Refining a minibinder against an NTF2 fold protein

The target is an NTF2 fold domain-containing protein from Chloroflexota: MDKSILNKVCQQVYSRHPEVRNTQPAITEQEDGKFLVIFTGTAFGANGKPIPRTIRAVVDANGKVIKLSSSR

The starting binder has 82 residues: MTLLELAELLQNASYEDYRDIMRNFDGGLFDDGDINMFLNDGSIELPMDENDRYDPDGKYALIIEFDKDEDEVSFRIIERNQ

A model of the two together, with the target as the first chain:
């Protein structure tokens, strides 16, 4: 995956999900030049308990996010 | 089928059917990673447009929750911060 495209994807995700900022996403190549980029991080619930967060982004060869799903 | 119709289908289904329902939705929108996230973490949040269709840039999000203790699916709509 091109580093400039990865940075573009990360900025889009970090702006909406600051809890995964400073994490290294996992990148899996998919068919047709697509990539699955998985961010994991920790949010905190109302009582301050850590809650794991997972954000899954599928991006095309140009870095457009074509699928986004997340837990919690 | 809309995301709301999916959520209602899950709510009316049994646990053993959830994987097949999600796999067949919208020609394969959900991969096994998405399905496992829903079943294991108890929730999935999906961007959605004003017509209740999946849209990664949508103004809304549908949150589908699975309560393992009650074998119950619930869902709600929120406005995304954009």
């Amino acid at each position: 995956m091109d580093k400039s495209i990865l940075n573009k994807v990360c900025q889009q995700v970090y702006s909406r999900h600051p809890e995964v900022r400073n994490t290294q996403p996992a990148i899996t190549e998919q068919e047709d030049g697509k990539f699955l980029v998985i961010f994991t991080g920790t949010a905190f619930g109302a009582n301050g308990k850590p809650i794991p967060r997972t954000i899954r982004a599928v991006v095309d060869a140009n870095g457009k996010v074509i699928k986004l799903s997340s837990s919690r | 089928m809309t995301l709301l119709e999916l959520a209602e289908l899950l709510q009316n289904a049994s646990y053993e059917d959830y994987r097949d329902i999600m796999r067949n939705f919208d020609g394969g929108l959900f991969d096994d990673g998405d399905i496992n996230m829903f079943l294991n973490d108890g929730s999935i949040e999906l961007p959605m447009d004003e017509n209740d269709r999946y849209d990664p840039d949508g103004k809304y999000a549908l949150i589908i929750e699975f309560d393992k203790d009650e074998d119950e699916v619930s869902f709600r709509i929120i406005e995304r911060n954009q």

The site centres on a target strand running from I66 to S71, with the positively charged R16, R56, K67 and R72 in or around it. The binder lays its first strand alongside and covers neighbouring side chains with its third helix. All structures and binding changes here are computed, not measured in the lab. Each trial makes one or more replacements in the parent, the best binder so far.

1. P47L replaces a first-strand proline that rests against target L68. If you make this replacement, predicted binding goes up, and the variant becomes the parent. The binder shifts, so the leucine meets target I66 and binder S43 hydrogen-bonds to target S70, while binder D31 loses its salt bridge to target K67. The gain may owe as much to this repositioning as to the leucine's own contact.

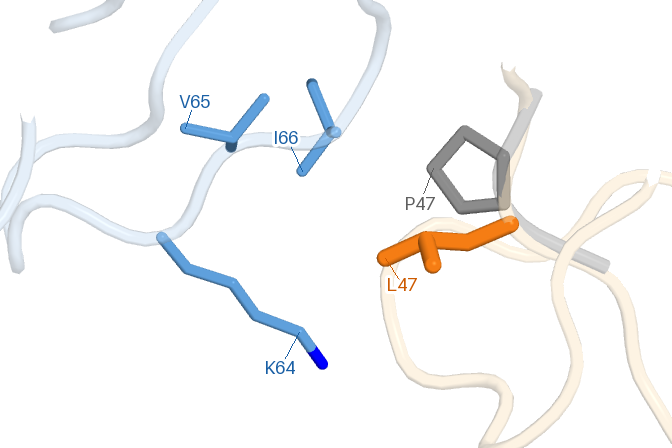
P47L is shown near target K64, V65 and I66, with the old binder laid onto the new pose, the old side chain gray, the new one orange and target residues blue. Dashes in these pictures mark polar contacts in a single prediction; a bond that most other predictions lack is treated as absent in the text.

2. D31Y replaces a loop aspartate that forms a salt bridge with target R56. Predicted affinity afterwards stands far below the parent's. No reliable bound arrangement emerges, plausibly because a bulky, neutral tyrosine cannot balance the arginine's charge.

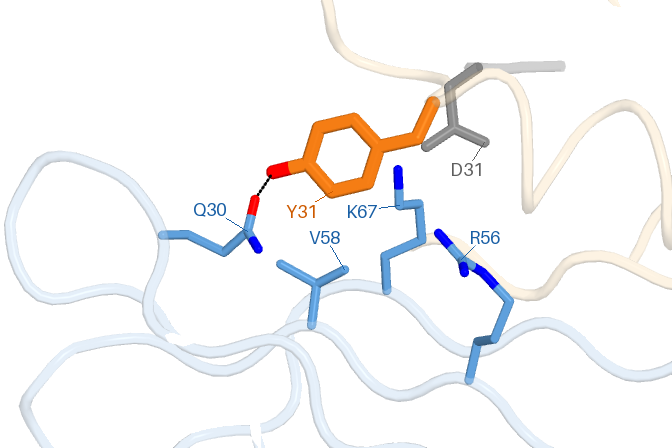
D31Y is shown with target Q30, R56, V58 and K67.

3. F38Y adds a hydroxyl to a third-helix ring that only grazes target S70. Benchmarked against the parent, the variant ranks far lower for predicted binding. It cannot be placed on the target with confidence, and such a slight original contact does not explain why.

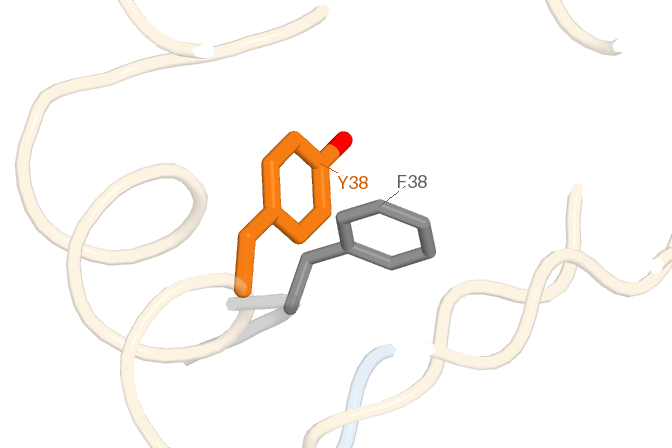
F38Y is shown, with no target residue close enough to draw.

4. M37L changes a third-helix methionine lying across target T54, R56, S69, S70 and S71. Make this replacement and modelled binding stays about the same, so the parent is kept. Leucine reaches all of those residues except S69, suggesting that another aliphatic side chain of similar size can cover the patch.

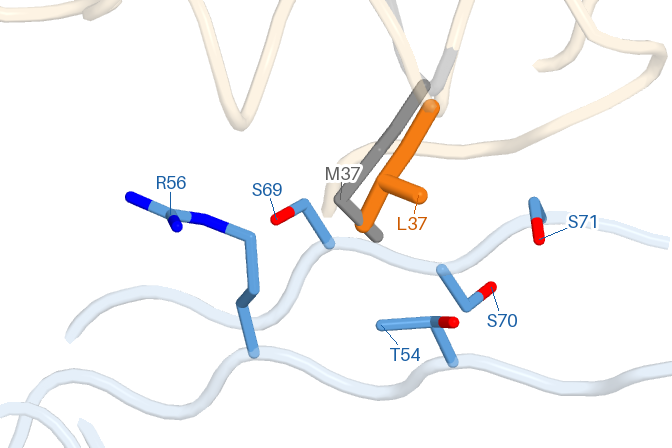
M37L is shown against target T54, R56 and S69 to S71.

5. D34W replaces a third-helix aspartate that forms salt bridges with target R56 and K67 and a hydrogen bond with target S69. Expected affinity falls far below that of the parent. The variant has no dependable pose, probably because a large, neutral ring suits this charged, polar spot poorly.

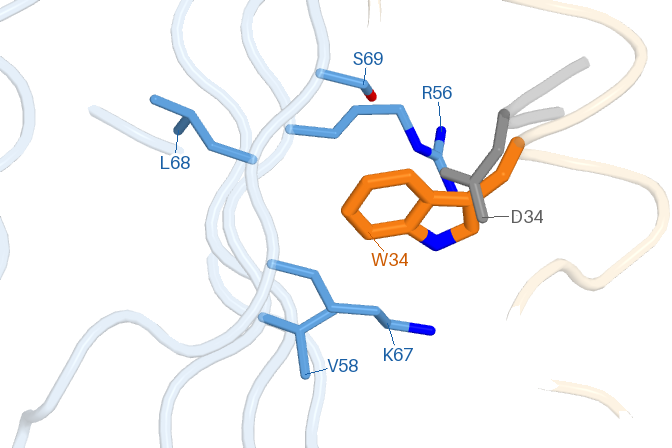
D34W is shown with target R56, V58 and K67 to S69.

6. L29D+N40Q alters two loop residues: L29 hydrogen-bonds through its backbone to target K67, and N40 bonds to the backbone of target R72. Set against the parent, the variant ranks about equally for computed binding and is not kept. Binder D29 retains the backbone bond, which needs no particular side chain. Q40 merely brushes target R72, a loss perhaps offset by a new backbone bond between binder L47 and target I66.

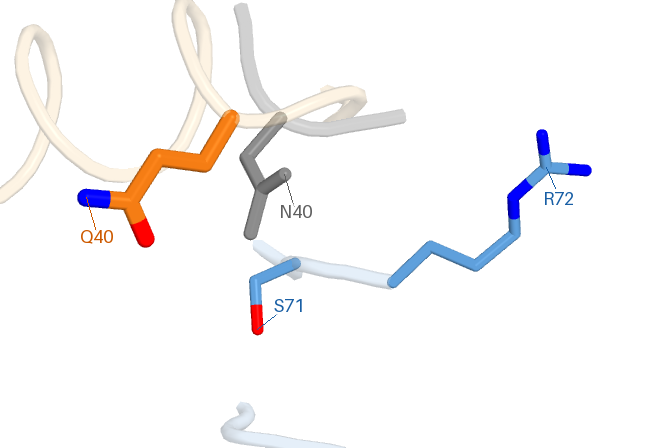
N40Q is shown beside target S71 and R72.

7. D41W+L47P changes a loop aspartate touching target R72 and returns the leucine on target I66 to proline. With these replacements, predicted binding goes up, and both are carried forward. Each position keeps its partner, while binder E45, Y54 and I78 gain contacts with target L68, I66 and R16, respectively. The new parent differs from the start only by D41W, so the tryptophan accounts for its advantage over that design, possibly by giving target R72 a broad aromatic face to lie on.

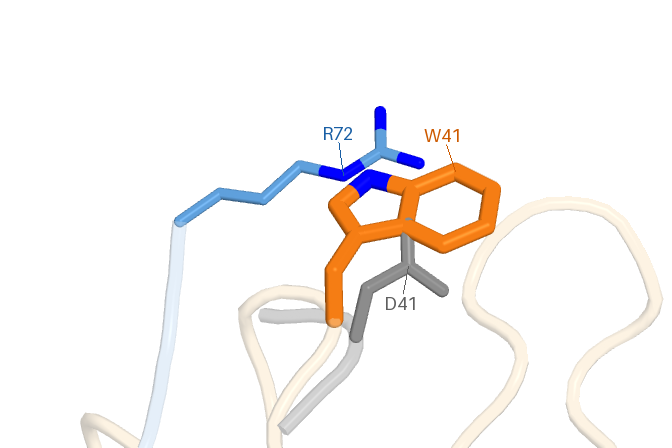
D41W is shown next to target R72.

8. M37F+I78T replaces the methionine spanning target T54, R56 and S69 to S71, along with a third-strand isoleucine touching target R16. Modelled affinity afterwards stands below the parent's. Phenylalanine covers the same patch, but threonine makes no lasting contact, and binder D34 and N40 lose hydrogen bonds to target S69 and R72, respectively. The rigid ring, the lost contact with R16 or both could be responsible.

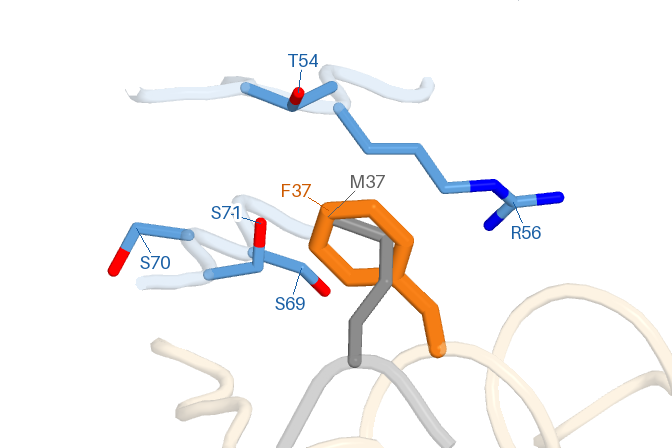
M37F is shown against target T54, R56 and S69 to S71.

9. W41D+I63W takes the tryptophan off target R72 and puts one at a second-strand position that just reaches target R16. Compared with the parent, the variant ranks far lower for predicted binding. The binder shifts, both new residues touch target R72, and binder N40 loses its bonds to that arginine's backbone. A tryptophan here seems no substitute for one at 41, though the two replacements cannot be judged separately.

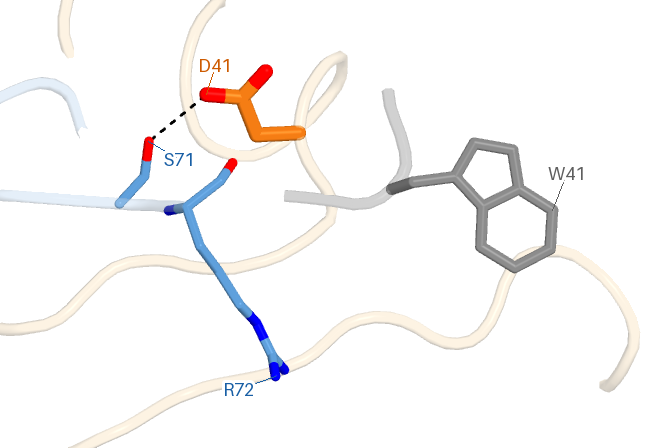
W41D is shown with target S71 and R72, the old binder laid onto the new pose.

10. D34Q puts a neutral amide in place of the aspartate that engages target R56, K67 and S69. If you make this replacement, expected binding drops sharply. Glutamine hydrogen-bonds to target K67 and S69, but both salt bridges are gone. Together with D34W, this suggests that the position needs negative charge, and that polarity alone is not enough.

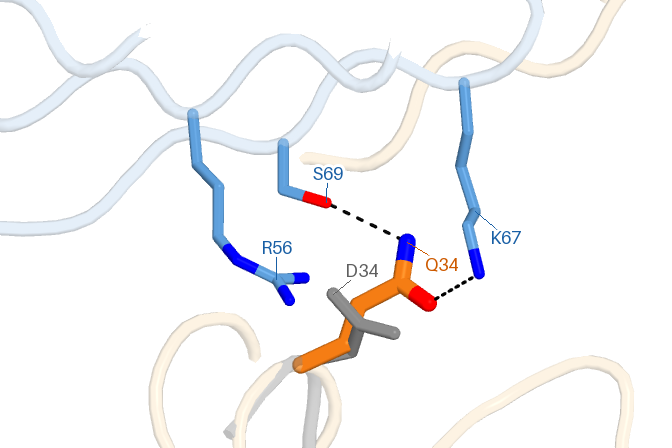
D34Q is shown with target R56, K67 and S69.

11. E45D shortens a first-strand glutamate that forms a salt bridge with target R16 and pairs backbones with target L68. Predicted affinity now stands above the parent's, and this variant takes its place. Aspartate keeps both interactions but no longer lies against R16, and binder I63 takes over from I78 in touching that arginine. The shorter acid may hold the same charge pair with less flexibility to give up on binding.

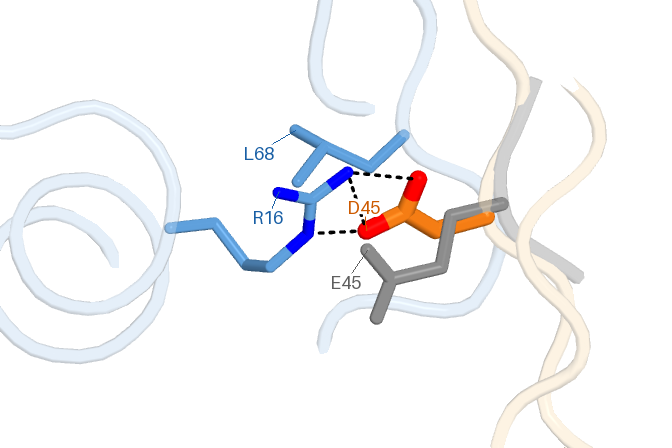
E45D is shown with target R16 and L68.

12. I44V+R76P trims a first-strand isoleucine in light contact with target K67 to S69 and replaces a third-strand arginine close to the like-charged target R16. Benchmarked against the parent, the variant ranks far lower for computed binding. No trustworthy pose is found. Removing a repulsion might be useful, but proline lacks a backbone NH and may disrupt the strand; the valine could also contribute.

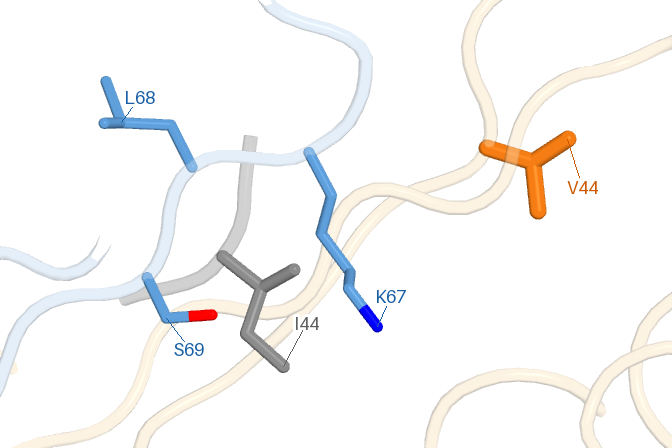
I44V is shown near target K67, L68 and S69, the variant laid onto the earlier design's pose.

13. M48A cuts back a first-strand methionine that has no consistent contact with the target. Make this replacement and modelled binding goes down. Alanine makes no stable contact either, while binder I78 replaces I63 against target R16. The contacts do not clearly explain the loss, though methionine may support the binder's own fold.

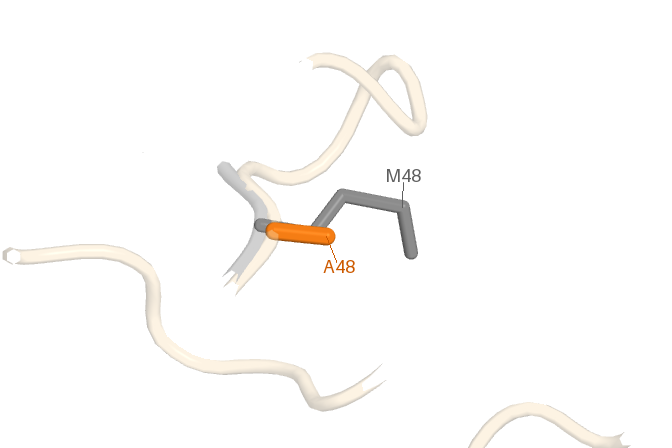
M48A is shown, with no target residue near enough to draw.

14. S43L replaces a first-strand serine that hydrogen-bonds to target S70 through both backbone and side chain. Expected affinity afterwards sits far below the parent's. The binder docks differently, with leucine against target K67, L68 and S69. The small hydroxyl side chain probably helps keep the two strands aligned, as a larger, nonpolar one cannot.

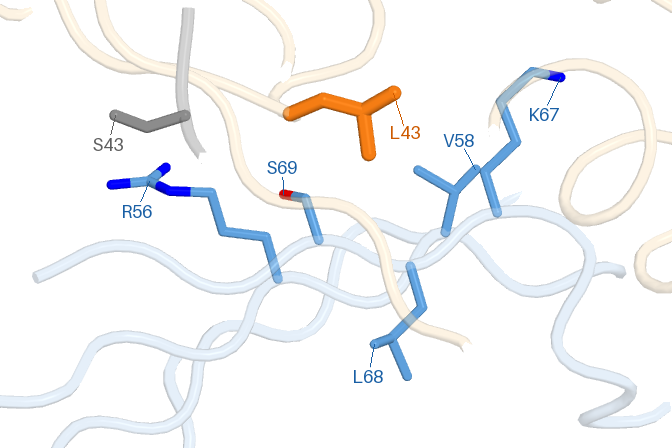
S43L is shown with target R56, V58 and K67 to S69, the old binder laid onto the new pose.

15. F38Y+D57V changes the ring that skims target S70 and a loop aspartate salt-bridged to target K64. Next to the parent, the variant ranks far lower for predicted binding. It adopts another pose, in which neither new residue holds a target contact. F38Y alone was damaging in an earlier parent, so the drop need not come from the lost salt bridge.

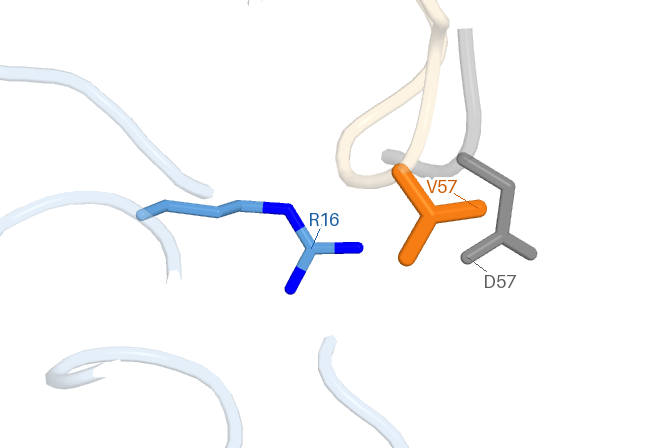
D57V is shown with target R16, the old binder laid onto the new pose.

16. P47E puts an acid in place of the proline resting on target I66. If you make this replacement, computed binding falls steeply. No convincing complex emerges. Proline and leucine both fit here, so the likely problem is a charge placed against a nonpolar side chain.

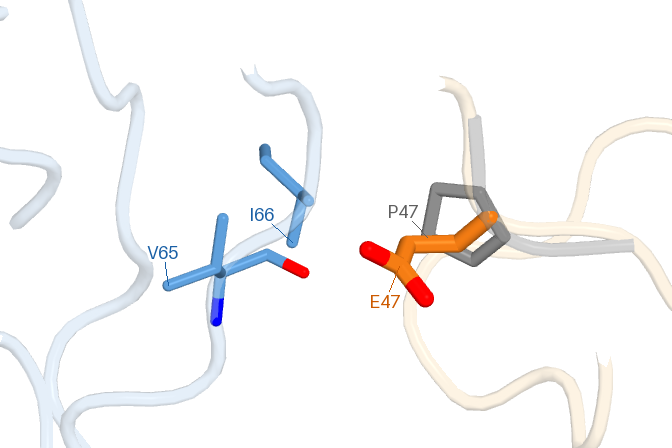
P47E is shown near target V65 and I66, the variant laid onto the earlier design's pose.

The best design comes from trial 11. It differs from the start by D41W+E45D, has a confidently modelled interface and ranks far above the starting binder for predicted binding.

Its sequence is: MTLLELAELLQNASYEDYRDIMRNFDGGLFDDGDINMFLNWGSIDLPMDENDRYDPDGKYALIIEFDKDEDEVSFRIIERNQ

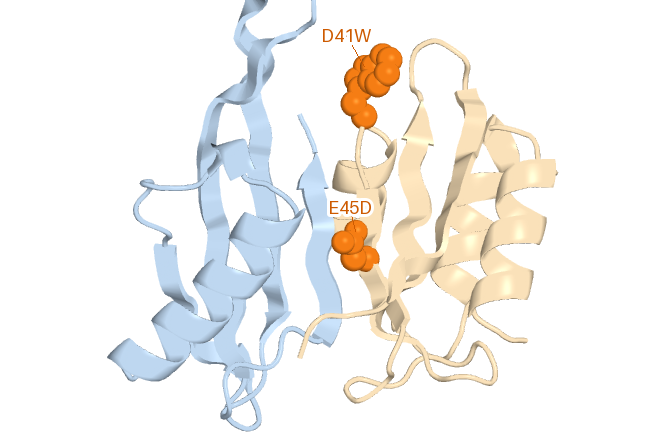
The whole final complex is shown with the target pale blue, the binder pale orange and the changed side chains, W41 and D45, as orange spheres.

The predictions favor a binder that pairs a strand with the target's and meets the surrounding positive charges with acids. Binder D34 engages target R56 and K67, and binder D31 adds a salt bridge to R56. At binder position 45, aspartate suits target R16 better than glutamate does, while the small, polar binder S43 appears to hold the strand in line at target S70.

Around these polar contacts, the predictions favor tryptophan at binder position 41 against target R72, methionine or leucine at 37, and proline or leucine at 47 beside target I66. They argue against neutral replacements at 31 or 34, a bulky nonpolar residue at 43 and an acid at 47. Binder F38 and M48 are also best kept, even though they make little or no contact with the target.